User: A phenylalanine at the end of a helix stands out in this site on uL23, a protein of the large bacterial ribosomal subunit. Here are the target and an 86-residue minibinder.

Target: MIPQEIIIRPILTEKSTELEAVNNQYTFEVHRAANKIEIRKAVEMVFGVRVDKVRTMVMRGNLRRVGRFTGKTRQWKKAVVTLHSGDAIDLYGED

Starting binder: SEKYRELRAKMMDLFGKFNLLIKFMKDEKERKEAQKTVNRYLRKFWSADEEELEKLVKKFEKPFETFVKNNPEAYKKLKKYEAENQ

This is the structural model for those sequences.
């Protein structure tokens, strides 16, 4: 899988923001097919940082109702990436 | 849509190239300015729809080319790195 397609979007929650500040950890939605090695390479390549650790988990879809039909939203893969000390990603672009 | 995927992949490729250029730059002030530029476009990128993304791709190429022109040695190292990792 090409690295440019692996990272879908950052996950910006109160918890993920705290992990950035405290642990230098960044949370992303990534392609379901991506493994830890591919995710590491993608983050290092796209953001120009060194990655110490990648954790992945498959998140369940939520039940959603469309008229009489009930179905789950799509499963998605979450990655929590720990950066090497001294590296950071500025996801909001504040100077 | 397939166009949206292609535009996103192109932007991600440009972000990667820009970050490599920054890594090879020697002037700290210019490196910080380039980093601010990348970060500004990253912020817009995450929430961009297809129309916005098409505009961002075109707009982002100009700052990249400017920093390349001003940092020929950094660009030379970037091209060498890409050749070695293809």

How do they meet?

Expert: Every structure and outcome here comes from prediction, with no binding measured. That phenylalanine is the target's Phe47, and the site also takes in its N-terminal stretch and C-terminal tail. The binder's first helix lies along target Gln4, Glu5, Ile7, Ile8 and Val46, while its second reaches Phe47, Pro10 and the tail. This design is the running best until a variant outranks it.

User: What happens with the binder's asparagine 19 to phenylalanine, together with leucine 42 to phenylalanine?

Expert: The variant ranks worse. Asn19, in the first helix, hydrogen-bonds to the backbone of target Val46, and both it and Leu42, in the second, rest against target Phe47. With the two rings, the model cannot place the binder reliably. Crowding or the lost hydrogen bond could be responsible, but the swaps cannot be judged separately.

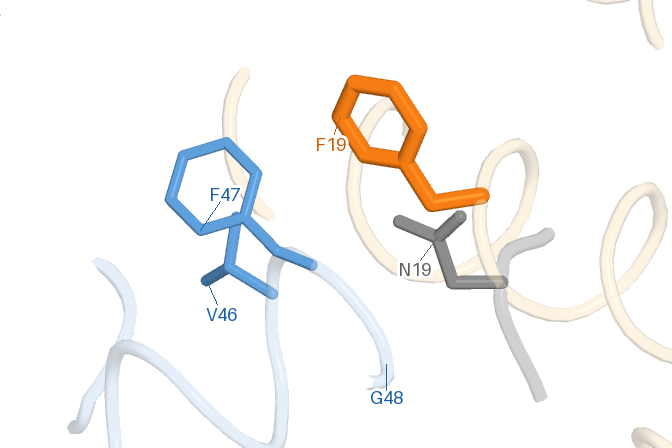
Asparagine 19 to phenylalanine, with the old side chain gray, the new one orange, and target Val46, Phe47 and Gly48 blue. In every panel, a dashed line is a polar contact in that particular model; some don't hold up in repeat predictions, and the text doesn't count them.

User: And lysine 23 to valine, in the first helix?

Expert: This also ranks worse. Lys23 only grazes target Gly48, valine makes no lasting contact, and binder Leu42 loses its packing on Phe47. Valine suits helices poorly and may shift the local geometry, though that is an inference.

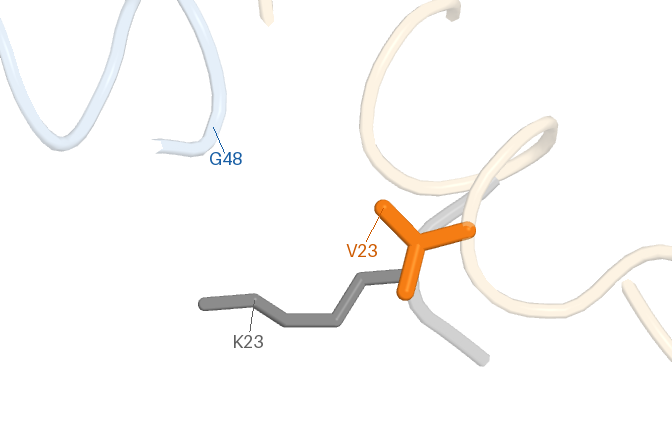
Lysine 23 to valine, beside target Gly48.

User: What about threonine 66 to lysine, in the third helix?

Expert: The ranking is about the same. Neither side chain keeps contact with the target, so the added charge has no evident partner there.

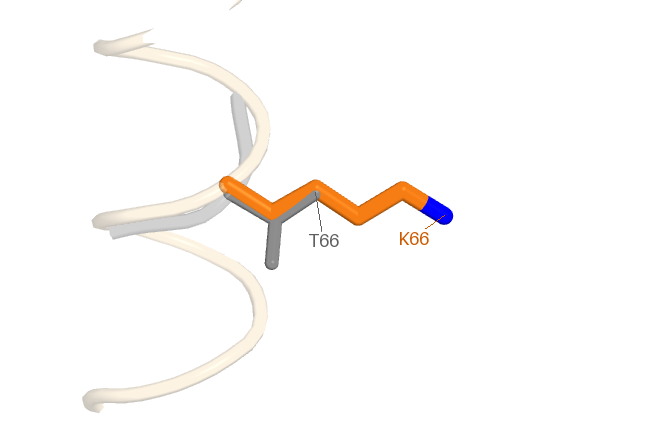
Threonine 66 to lysine, with no target residue close enough to draw.

User: How does phenylalanine 15 to isoleucine fare?

Expert: It comes out roughly level. Both hydrophobic side chains just brush target Val46 from the first helix, so the ring seems dispensable. The starting design remains the running best.

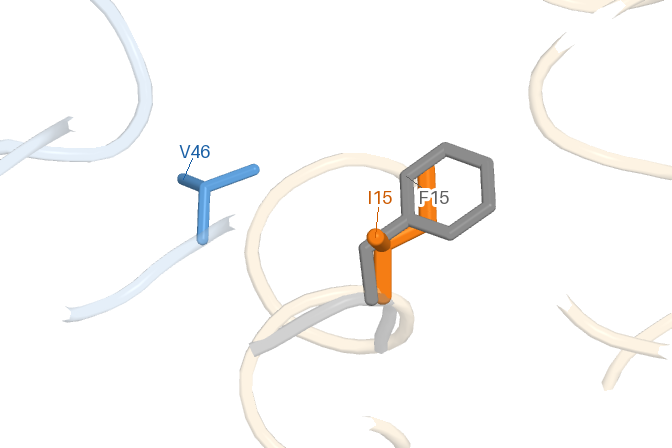
Phenylalanine 15 to isoleucine, near target Val46.

User: What does tryptophan 46 to glutamine do, in the second helix?

Expert: It ranks far worse. The binder's Trp46 packs against target Ile7, Arg9, Pro10, Phe47 and Leu91, a largely nonpolar patch assembled from distant parts of the chain. With glutamine, no dependable arrangement of the complex emerges. A flexible polar amide is probably a poor cover for that surface.

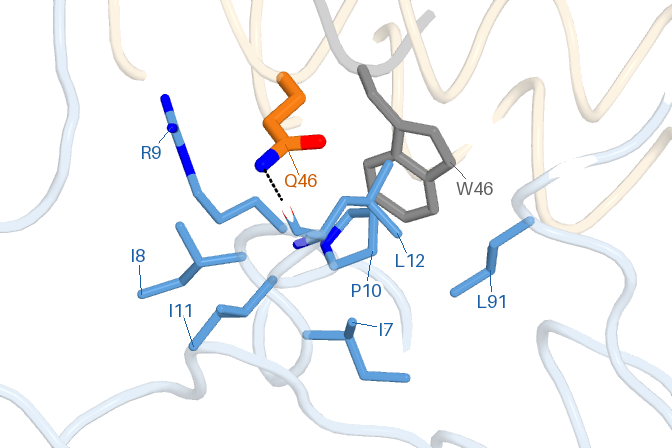
Tryptophan 46 to glutamine, among target residues including Ile7, Arg9, Pro10 and Leu91.

User: And tryptophan 46 to phenylalanine?

Expert: That ranks better and becomes the running best. Phenylalanine reaches the same five target residues. Elsewhere, binder Phe15 now packs on target Val46, while Asn19 and Arg43 gain hydrogen bonds to the backbones of target Met45 and Asp90, respectively. The smaller ring may preserve the nonpolar cover while letting both helices settle more closely.

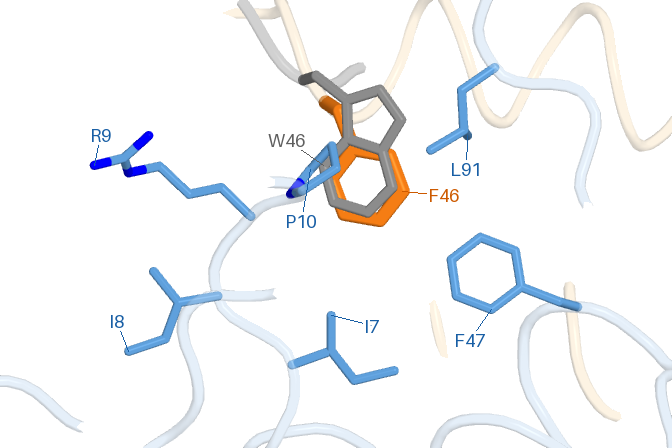
Tryptophan 46 to phenylalanine, with target Ile7, Arg9, Pro10, Phe47 and Leu91.

User: What comes of aspartate 13 to alanine, in the first helix?

Expert: There is little change in rank, and aspartate stays. Its hydrogen bond to target Gln4 gives way to simple packing by alanine, which suggests that this bond is not essential.

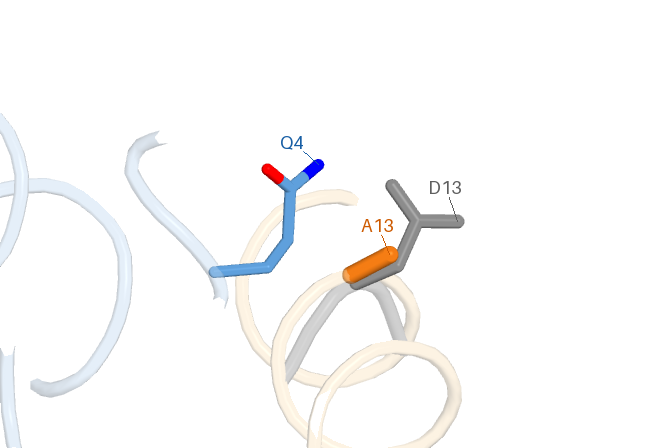
Aspartate 13 to alanine, next to target Gln4.

User: How about aspartate 13 to serine with glutamine 35 to arginine?

Expert: The pair ranks better, and both swaps enter the running best. Serine keeps the hydrogen bond to target Gln4 without a charge. In the second helix, Gln35 hardly reaches target Phe47, whereas the longer arginine hydrogen-bonds to its backbone. Binder Phe46 does lose its contact with target Leu91. The new bond is a plausible benefit, but either swap could account for the gain.

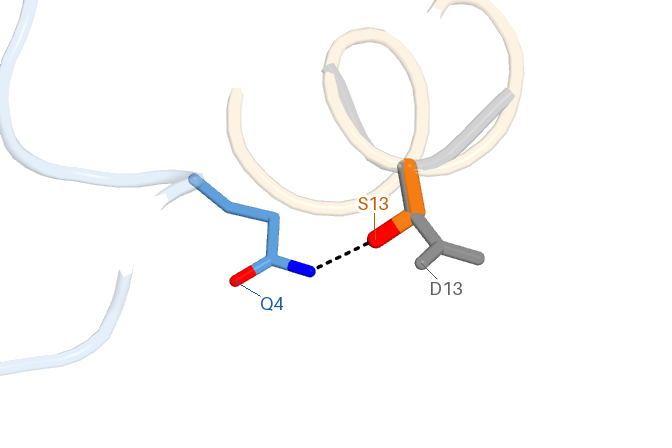
Aspartate 13 to serine, beside target Gln4.

User: What if arginine 8 to glycine is combined with serine 13 to aspartate?

Expert: The result ranks far worse. Arg8, in the first helix, hydrogen-bonds to the backbones of target Ile7 and Ile8, and Ser13 to Gln4; the variant has no trustworthy docked position. Since earlier designs dock with Asp13, suspicion falls on glycine, which removes the bonding side chain and tends to loosen helices.

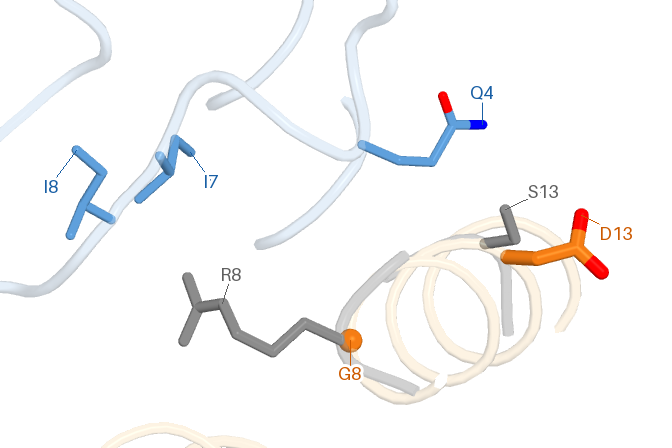
Serine 13 to aspartate and arginine 8 to glycine, laid onto the running best's pose near target Gln4, Ile7 and Ile8.

User: In the second helix, what about asparagine 39 to histidine plus lysine 44 to tyrosine?

Expert: Together they rank worse. Asn39 only skims target Asp90, while histidine hydrogen-bonds to the backbones of Phe47 and Asp90 and packs on Ile89. Binder Leu42 also picks up target Val46. However, tyrosine forfeits Lys44's salt bridge with target Asp95, and the binder's Ser13 and Phe15 lose their contacts with target Gln4 and Val46. New contacts evidently do not guarantee a better design.

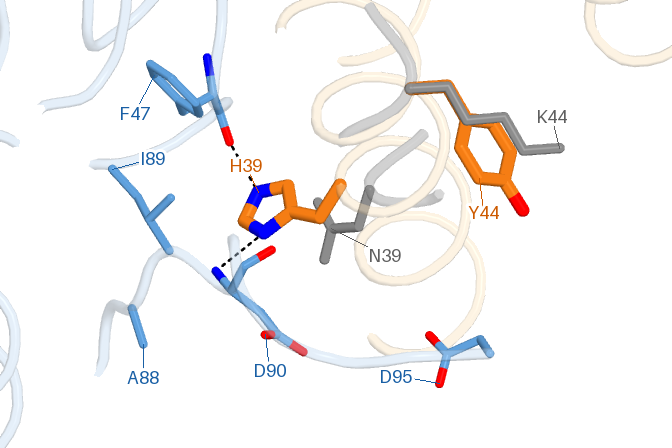
Asparagine 39 to histidine and lysine 44 to tyrosine, with target Phe47, Ile89, Asp90 and Asp95.

User: And tyrosine 41 to phenylalanine?

Expert: It ranks about equally and is not kept. Neither ring at this second-helix position engages the target steadily, so dropping the hydroxyl costs no contact with it.

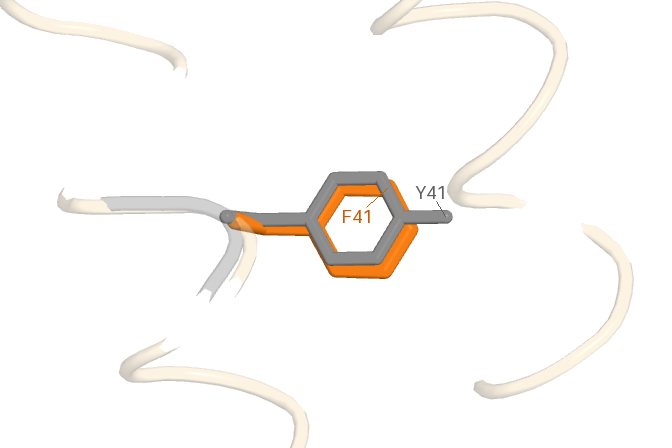
Tyrosine 41 to phenylalanine, with no target residue within drawing range.

User: What happens with glycine 16 to tryptophan and arginine 43 to isoleucine?

Expert: This variant ranks far worse. From the second helix, Arg43 forms salt bridges with target Asp90 and Asp95 and hydrogen-bonds to the tail's backbone. Isoleucine can do neither and merely packs on Leu91 and Gly93. In the first helix, tryptophan packs on target Met45, which glycine scarcely touches, but binder Met12 and Phe15 lose target Ile7 and Val46. Both the weakened tail contacts and the added bulk may contribute.

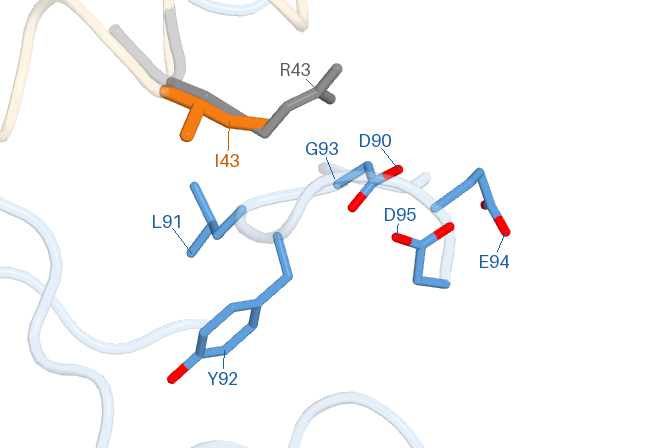
Arginine 43 to isoleucine, along target Asp90 through Asp95.

User: How do methionine 12 to tyrosine and asparagine 19 to histidine do, both in the first helix?

Expert: They rank far worse. Met12 packs on target Gln4, Ile7 and Val46; tyrosine trades the Ile7 packing for a backbone hydrogen bond. Histidine keeps Asn19's bond to the Val46 backbone and adds packing on Phe47, but loses the bond to Met45. Binder Ser13 also loses its bond to Gln4. The rigid rings may fit less well, although these modest contact changes do not fully explain so large a drop.

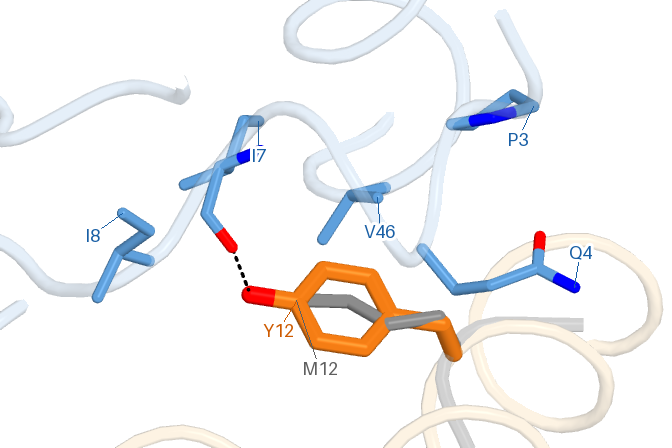
Methionine 12 to tyrosine, with target Gln4, Ile7 and Val46.

User: What of arginine 8 to leucine with lysine 44 to asparagine?

Expert: Their rank is far worse, and the binder's placement becomes uncertain. Leucine cannot make Arg8's hydrogen bonds to the target backbone at Ile7 and Ile8, nor can asparagine make Lys44's salt bridge with Asp95. Leucine is comfortable in a helix, so the trouble at position 8 may go beyond glycine's flexibility, though the second swap clouds this.

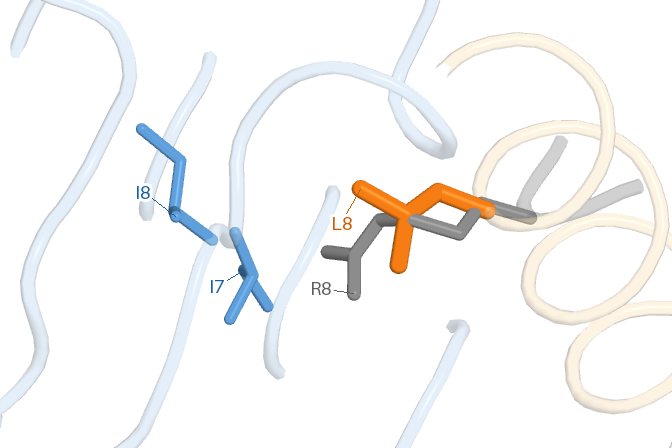
Arginine 8 to leucine, beside target Ile7 and Ile8.

User: And arginine 43 to isoleucine with lysine 44 to glutamate?

Expert: That combination ranks worse. Of Arg43's network along the target's tail, only packing on Leu91 survives. Glutamate loses Lys44's salt bridge with Asp95, and binder Arg40 loses Asp95 too. Replacing two positive charges with a nonpolar group and an acid probably suits this acidic tail badly.

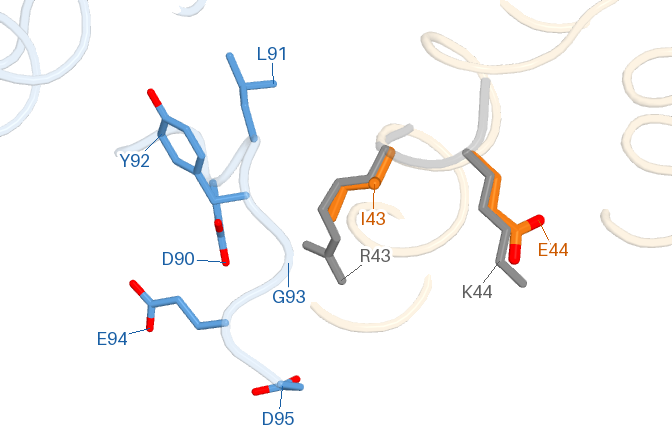
Arginine 43 to isoleucine and lysine 44 to glutamate, facing target Asp90 through Asp95.

User: What does arginine 40 to tyrosine do, in the second helix?

Expert: The rank barely moves, and arginine stays. Arg40 leans on target Asp95, while tyrosine has no persistent contact, so this touch at the tail's tip appears expendable.

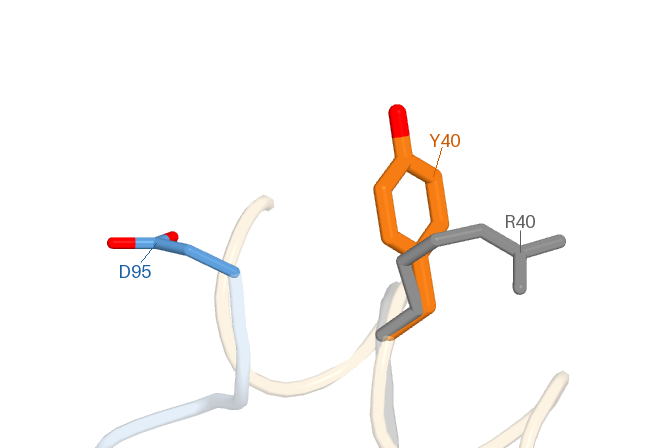
Arginine 40 to tyrosine, near target Asp95.

User: How about arginine 8 to tyrosine with alanine 9 to glutamine?

Expert: These rank far worse. Arg8 bonds to the target backbone, and neighbouring Ala9 lightly touches target Gln4; after the swaps, the model finds no convincing complex. Tyrosine's single hydroxyl probably cannot replace arginine's several donors. Every variant lacking Arg8 loses a reliable placement, which implicates it, although each carries another swap.

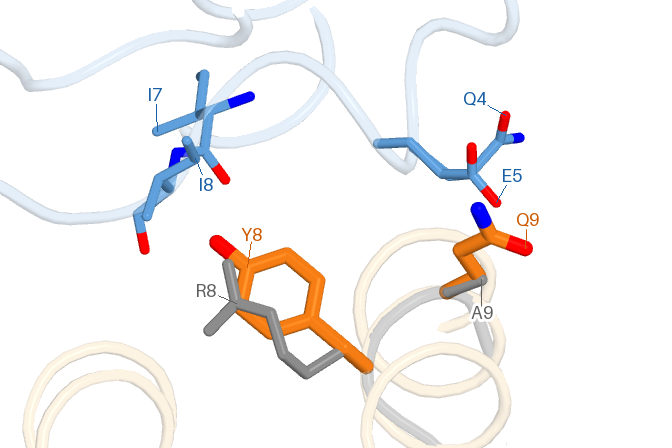
Arginine 8 to tyrosine and alanine 9 to glutamine, laid onto the running best's pose by target Gln4, Glu5, Ile7 and Ile8.

User: What about arginine 43 to glutamine?

Expert: It ranks worse. Glutamine packs on target Tyr92 and hydrogen-bonds to its backbone, but the salt bridges with Asp90 and Asp95 and the other tail contacts disappear. This single swap shows that Arg43 matters in its own right, probably through both charge and reach.

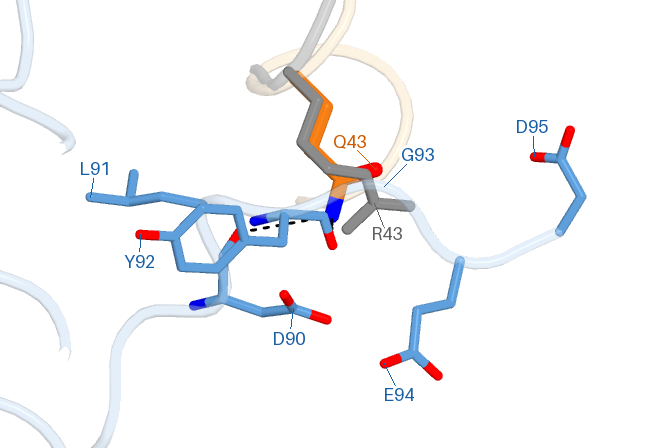
Arginine 43 to glutamine, along target Asp90 through Asp95.

User: And alanine 9 to isoleucine?

Expert: This ranks better and becomes the running best. Where alanine just touches target Gln4 from the first helix, isoleucine packs against Ile2, Gln4 and Glu5. It likely fills spare room, meeting Ile2 and the carbon portions of the two polar side chains.

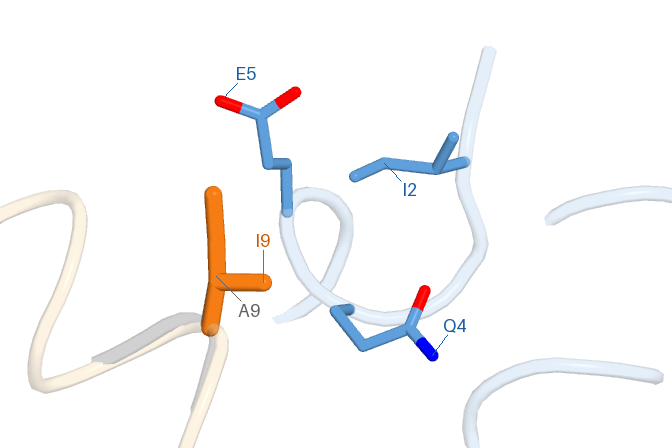
Alanine 9 to isoleucine, with target Ile2, Gln4 and Glu5.

User: Which design is best overall?

Expert: The one carrying alanine 9 to isoleucine, aspartate 13 to serine, glutamine 35 to arginine and tryptophan 46 to phenylalanine. It ranks far better than the start, and its interface is predicted with confidence.

Final binder: SEKYRELRIKMMSLFGKFNLLIKFMKDEKERKEARKTVNRYLRKFFSADEEELEKLVKKFEKPFETFVKNNPEAYKKLKKYEAENQ

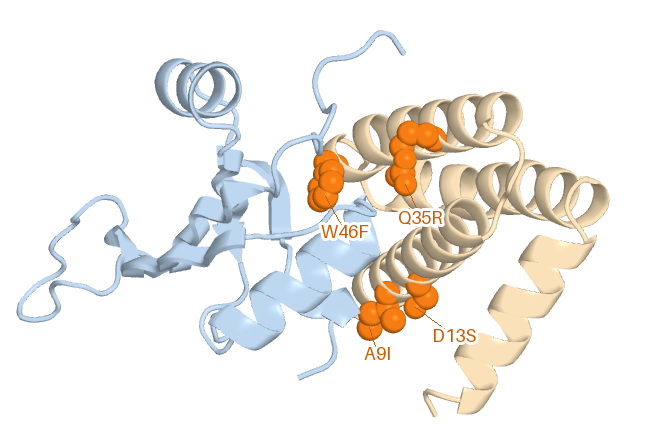
The final complex, with the target pale blue, the binder pale orange and the side chains that differ from the start as orange spheres.

User: So what does this target want from a binder?

Expert: The predictions favor an aromatic ring at binder position 46, phenylalanine over tryptophan, against target Ile7, Arg9, Pro10 and Phe47. Nonpolar side chains support it: Ile9 and Met12 along the target's N-terminal stretch, and Leu42 on Phe47.

They also favor hydrogen-bond donors facing exposed target backbone: binder Arg8 at Ile7 and Ile8, Asn19 at Met45 and Val46, and Arg35 at Phe47, though none is tested alone. Binder Arg43 supplies length and positive charge for the acidic tail, Arg5 pairs with target Glu5, and a small Ser13 bonds to target Gln4.

They argue against glutamine at binder position 46, valine at 23, and giving up Arg8 or Arg43. On the evidence of paired swaps only, it also seems best to keep Lys44 and avoid new rings at 12, 16, 19, 39 and 42.